Designing a minibinder against a Shewanella VOC family protein

The starting design is a 64-residue minibinder that lays two helices against its target, a VOC family protein from Shewanella.

Target sequence: MKLNLLGLDHIVLLCADVGVMEHFYVEVLGCSVARRTESLLQLRAGTALIDLKPATFLPAQSRLDHFCLQYQPVAEQALLAHLDAHKVPRGEFESRFGAQGQGLSLYIQDPEGNRIELKPSSGA

Starting design: DPFYERYQRRVKRNMERIYRDYLRQLRYYRERDRQGYGAAAQIRYLERRIESERRMYRRLFGNQ

The binder's first helix covers target Val20 and His23, both helical, and the loop at Pro111 and Glu112. Its second helix meets the target loop from Lys87 to Glu92 and the strand residues Gln109 and Arg115. Every structure here, and every gain, loss or tie, is computed rather than measured.

Each variant is made from the running best, initially the starting design, and its replacements carry forward only where stated. Replaced residues are always the binder's, and their contact partners are the target's.

1. How does a variant with arginine 10 to histidine and asparagine 14 to leucine compare with the running best? Arg10 forms a salt bridge with target Asp17, and Asn14 hydrogen-bonds to the Pro111 backbone.

Prediction: It probably does far worse. No reliable bound arrangement emerges, so contacts cannot explain the loss or assign it to either replacement.

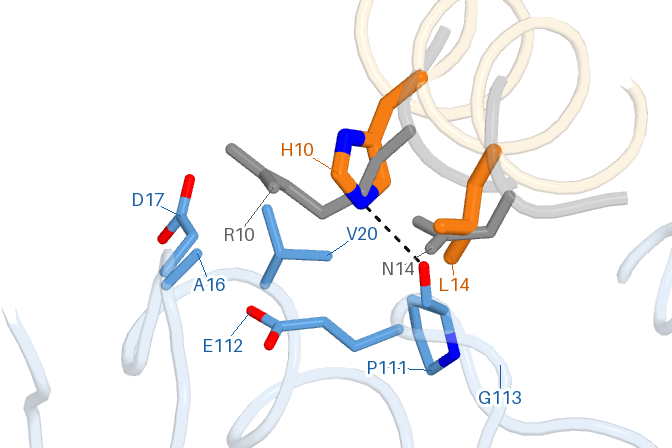
Arginine 10 to histidine and asparagine 14 to leucine near target Asp17 and Pro111, with old side chains gray, new ones orange and target residues blue. Only one of the repeated predictions is pictured each time, with dashes for its possible hydrogen bonds; the text counts only contacts that most of the models share.

2. How is binding affected by asparagine 14 to histidine and leucine 60 to tryptophan? Asn14 touches target Pro111 and Glu112, while Leu60, on the second helix, rests on Lys87, Val88 and Pro89.

Prediction: Very negatively. The binder cannot be placed with confidence. Either larger side chain might crowd the loop it faces.

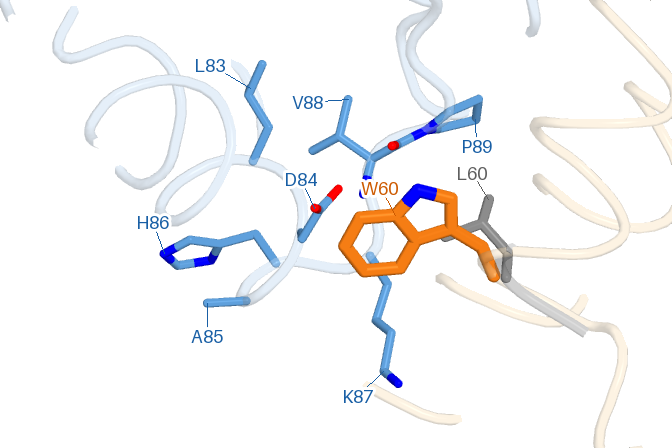
Leucine 60 to tryptophan, overlaid on the earlier pose, near target Lys87, Val88 and Pro89.

3. Can tyrosine 7 to phenylalanine be regarded as beneficial? Tyr7, on the first helix, sits against target Val20, His23, Phe24 and Pro111.

Prediction: No, it is detrimental. The ring keeps those partners without its hydroxyl, and binder Gln8 gains contact with target Lys87, so the contacts leave the loss unexplained.

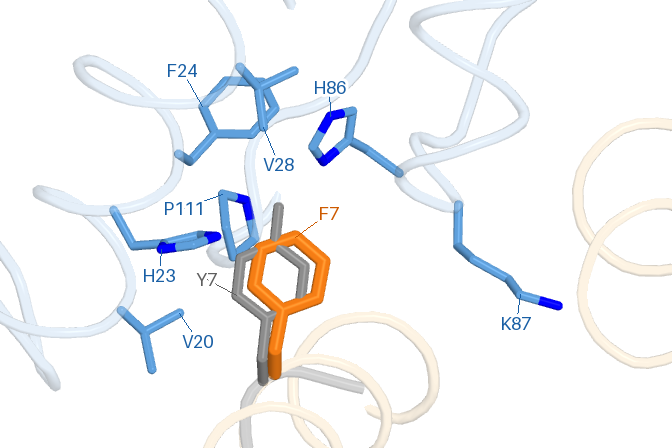
Tyrosine 7 to phenylalanine near target Val20, His23, Phe24 and Pro111.

4. How does the binder fare with tyrosine 45 to phenylalanine and glutamate 53 to arginine? On the second helix, Tyr45 grazes target Asp65 and Glu53 hydrogen-bonds to Gln109.

Prediction: It probably falls far below the running best. Both contacts persist. The charge reversal may be unwelcome near target Arg115, though this pair does not isolate it.

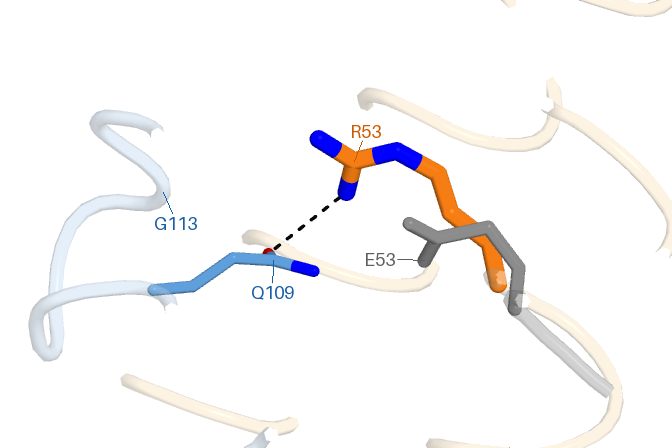
Glutamate 53 to arginine near target Gln109 and Gly113.

5. How do arginine 10 to tyrosine and arginine 17 to tyrosine affect binding? Arg10 pairs with target Asp17 and touches Pro111 and Glu112, while binder Arg17 brushes Ala60 and Glu112.

Prediction: Negatively. Tyr10 keeps only Glu112, Tyr17 grazes Ala60, and binder Tyr7 loses target Phe24. A ring may fit position 10 poorly.

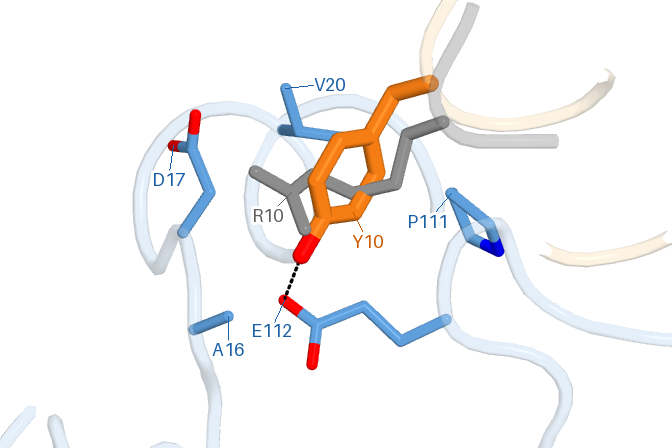
Arginine 10 to tyrosine near target Asp17, Pro111 and Glu112.

6. Do arginine 6 to lysine and methionine 15 to histidine help engage the target? Arg6 forms a salt bridge with target Asp17 and touches Val20, while Met15 lies against Pro89.

Prediction: No, they hinder it. Lys6 preserves both contacts, but His15 has no stable partner, and binder Tyr7 and Val11 lose contacts. Flexible, nonpolar methionine may suit the proline ring better.

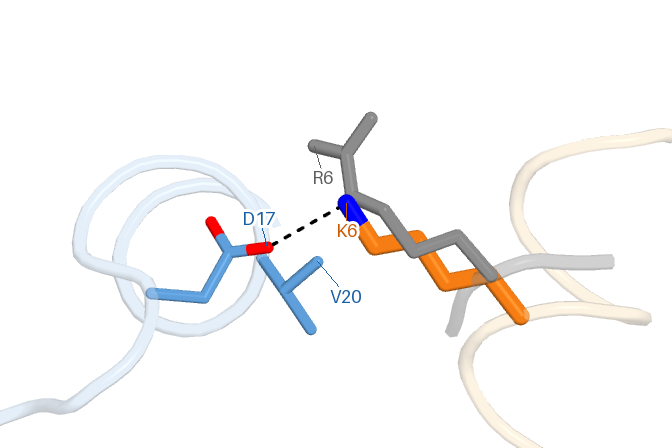
Arginine 6 to lysine near target Asp17 and Val20.

7. How does leucine 60 to valine measure up against the running best? Leu60 contacts target Lys87, Val88 and Pro89.

Prediction: It probably outperforms it, and becomes the running best. Val60 keeps Lys87 and Pro89 but gives up Val88. A shorter hydrophobic side chain may settle more easily against this loop.

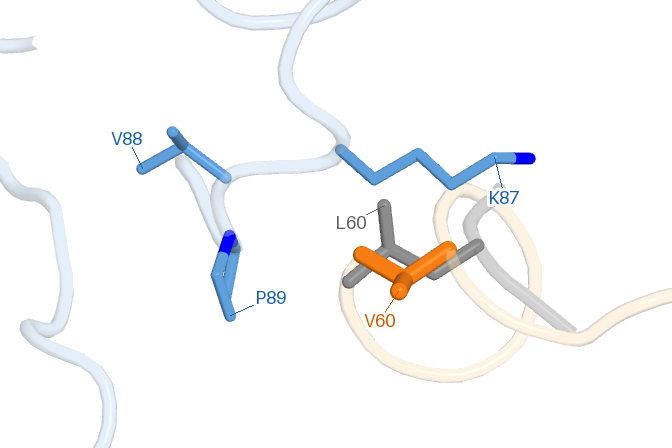
Leucine 60 to valine near target Lys87, Val88 and Pro89.

8. How is binding affected by tyrosine 7 to methionine and glutamate 53 to glutamine? Tyr7 now touches target Val20, His23 and Pro111, and Glu53 hydrogen-bonds to Gln109.

Prediction: Negatively. Gln53 keeps the hydrogen bond, but Met7 loses His23, suggesting that thinner coverage of the target helix is the cost.

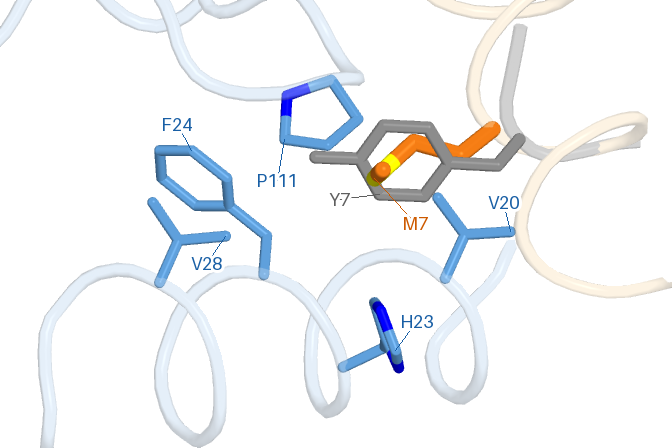
Tyrosine 7 to methionine near target Val20, His23 and Pro111.

9. Is tyrosine 7 to tryptophan beneficial? Tyr7 spans target Val20, His23 and Pro111.

Prediction: No, it is harmful. Trp7 adds Phe24 and Val28, while binder Arg10 loses target Val20. The larger ring may disturb its neighbors, so more contact need not mean a better fit.

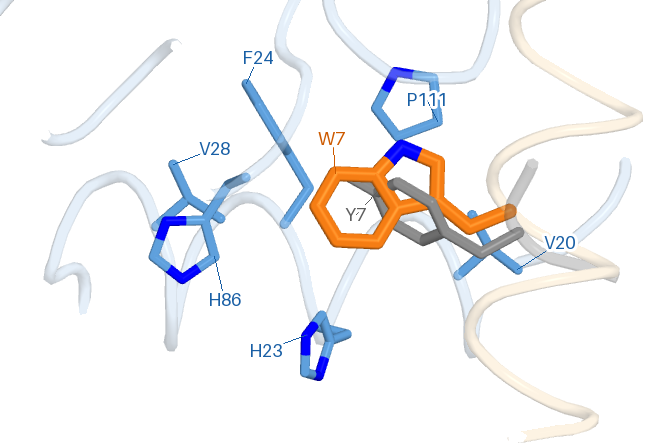
Tyrosine 7 to tryptophan near target His23, Phe24 and Val28.

10. How does glutamine 8 to leucine compare with the running best? Gln8, on the first helix, only skims target Lys87.

Prediction: It probably matches it. Leu8 rests more fully on Lys87, but that contact alone seems to add little.

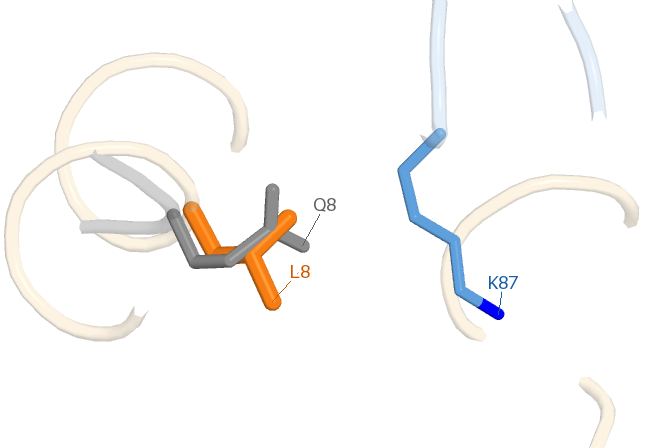
Glutamine 8 to leucine near target Lys87.

11. What happens to binding with phenylalanine 3 to leucine and arginine 6 to methionine? Phe3 covers target Gly19, Val20 and His23, and Arg6 pairs with Asp17.

Prediction: It suffers greatly. Leu3 merely grazes His23, and Met6 hardly reaches Asp17. Losing both helix packing and a salt bridge is the likely reason.

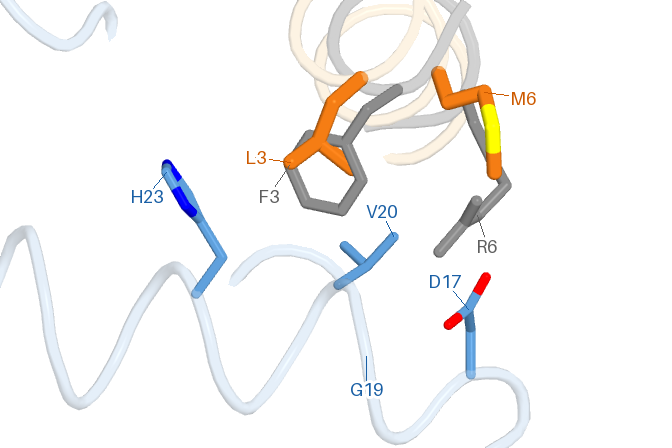
Phenylalanine 3 to leucine and arginine 6 to methionine near target Asp17, Val20 and His23.

12. Can tyrosine 45 to glutamate and arginine 59 to glutamine be considered helpful? Tyr45 brushes target Asp65, while Arg59 pairs with Glu92 and hydrogen-bonds to the Arg90 backbone.

Prediction: No, they are inconsequential. Glu45 has no lasting contact, and Gln59 touches Arg90 and hydrogen-bonds to Asp84. That bond and reduced repulsion from Arg90 may offset the lost interactions.

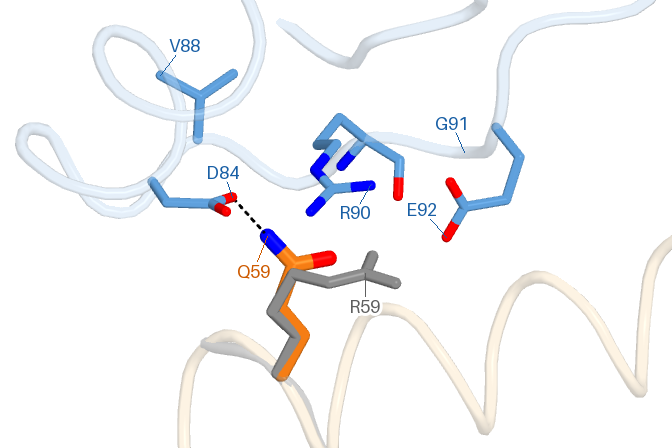
Arginine 59 to glutamine near target Asp84, Arg90 and Glu92.

13. How does the binder fare with phenylalanine 3 to methionine and tyrosine 7 to methionine? Both rings lie against target Val20 and His23.

Prediction: It probably ties with the running best. The methionines retain the rings' partners, and Met7 adds Phe24. Together, these flexible side chains may cover the patch comparably.

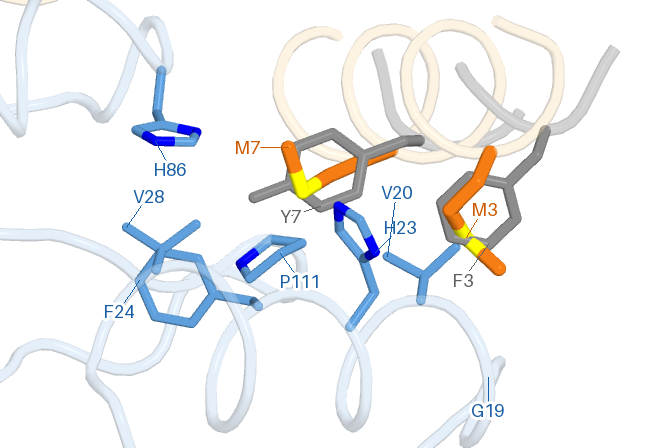
Phenylalanine 3 to methionine and tyrosine 7 to methionine near target Val20, His23 and Phe24.

14. How is binding affected by glutamine 8 to methionine and isoleucine 18 to valine? Gln8 skims target Lys87, and Ile18 rests on Gly113.

Prediction: Positively, and both replacements join the running best. Met8 lies against Lys87, while Val18 only brushes Gln109 and Gly113. Since leucine makes a similar Lys87 contact without benefit, the gain may reflect methionine's reach or reduced bulk at position 18.

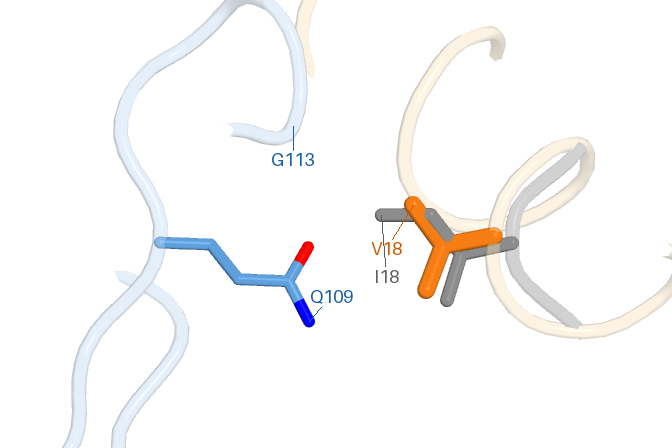
Isoleucine 18 to valine near target Gln109 and Gly113.

15. Are arginine 10 to valine and glutamate 53 to glutamine beneficial? Arg10 pairs with target Asp17 and touches Val20, Pro111 and Glu112, while Glu53 hydrogen-bonds to Gln109.

Prediction: Yes, and this variant becomes the running best. Val10 nestles against Val20 and Pro111, and Gln53 keeps the hydrogen bond. Compact nonpolar packing may outweigh the salt bridge, although neither replacement is tested alone.

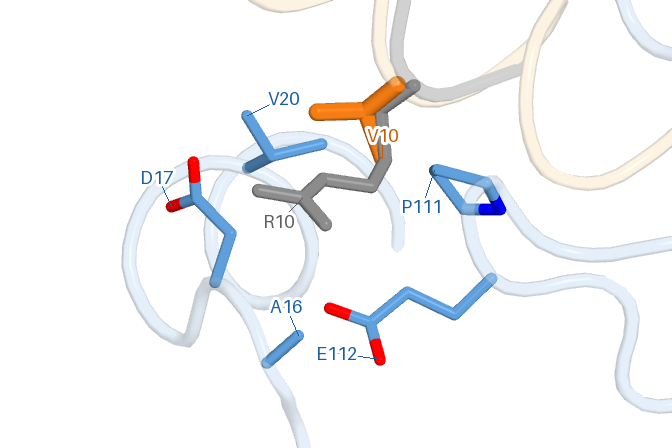
Arginine 10 to valine near target Asp17, Val20 and Pro111.

16. How does a variant with tyrosine 7 to methionine and asparagine 14 to arginine compare? Tyr7 touches target Val20, His23 and Pro111, and Asn14 hydrogen-bonds to the Pro111 backbone.

Prediction: It probably trails the running best by far. Met7 keeps only Val20. Arg14 bonds to the Glu112 backbone instead, and binder Arg17 loses its own bond there. Both reduced packing and rearranged loop bonds may contribute.

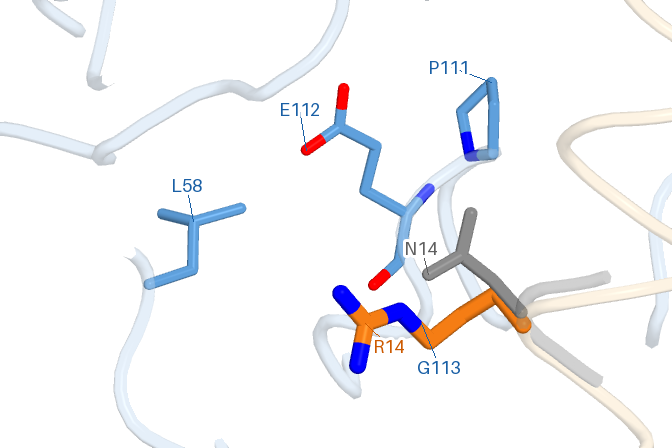
Asparagine 14 to arginine near target Pro111, Glu112 and Gly113.

17. How do valine 10 to tryptophan and arginine 49 to tryptophan affect binding? Val10 touches target Val20 and Pro111, while Arg49 lies against the similarly charged Arg115.

Prediction: Negatively. Trp10 touches Ala16 and Val20 and hydrogen-bonds to Asp17, but leaves Pro111. Trp49 contacts Tyr107 and Arg115. The added bulk may cost more than these contacts return.

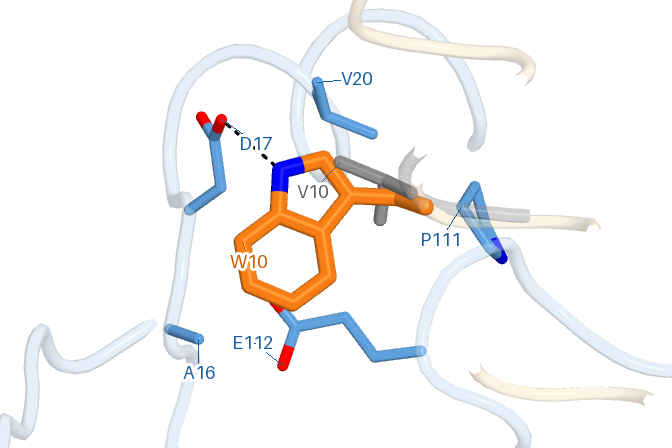
Valine 10 to tryptophan near target Ala16, Asp17, Val20 and Pro111.

18. Can glutamine 53 to arginine be regarded as beneficial? Gln53 hydrogen-bonds to target Gln109.

Prediction: No, it is detrimental. Arg53 keeps that bond but brings a positive charge close to target Arg115. Repulsion is the likely cause, which also fits variant 4.

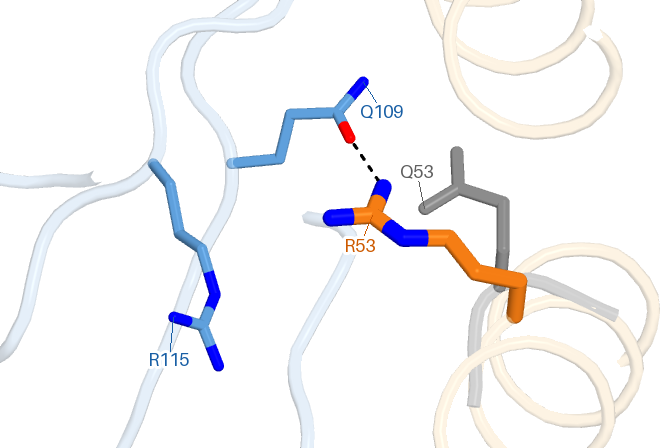
Glutamine 53 to arginine near target Gln109 and Arg115.

19. How does methionine 15 to tyrosine compare with the running best? Met15 rests on target Pro89.

Prediction: It probably underperforms it. Tyr15 finds no steady partner, and although binder Met56 gains contacts, binder Asn14 and Arg17 lose their hydrogen bonds to the target backbone. The ring may shift the first helix.

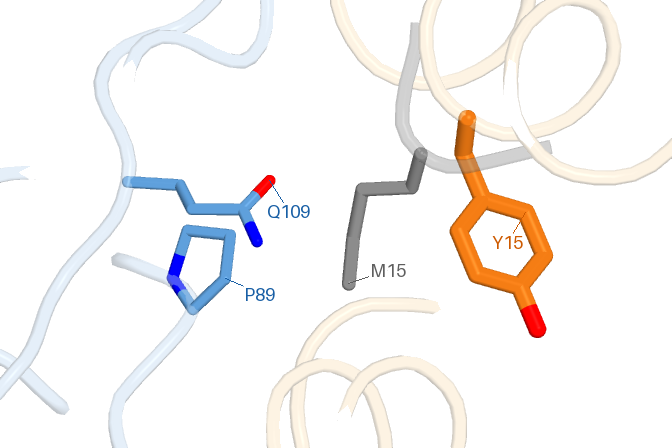
Methionine 15 to tyrosine near target Pro89 and Gln109.

The overall best is variant 15, predicted to be far better than the start, with a confidently modelled interface. It carries glutamine 8 to methionine, arginine 10 to valine, isoleucine 18 to valine, glutamate 53 to glutamine and leucine 60 to valine.

Final design: DPFYERYMRVVKRNMERVYRDYLRQLRYYRERDRQGYGAAAQIRYLERRIESQRRMYRRVFGNQ

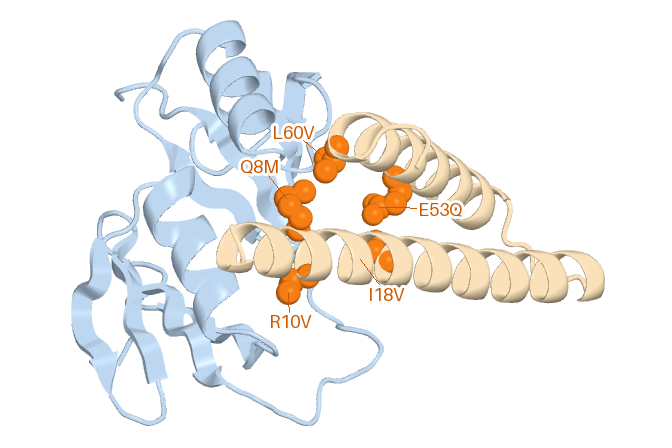
The final complex, with the target pale blue, the binder pale orange and side chains that differ from the start as orange spheres.

Against the target helix at Val20 and His23, the predictions favor broad coverage by binder Phe3 and Tyr7, or comparably by two methionines, with Arg6 pairing with target Asp17. Along the target loops, they favor a short amide, binder Asn14, at the Pro111 backbone, and nonpolar Met15, Met56 and compact Val60 around Pro89. Binder Met8 with Val18, and Val10 with neutral Gln53, are favored as pairs. Positions 45 and 59 appear more tolerant.

The predictions argue against phenylalanine or tryptophan at binder position 7, rings at 15, and arginine at 53 beside target Arg115. With less certainty, because the evidence comes from paired replacements, they also argue against rings at 10, tryptophan at 60, replacing Asn14, and giving up the contacts of Phe3 and Arg6 together.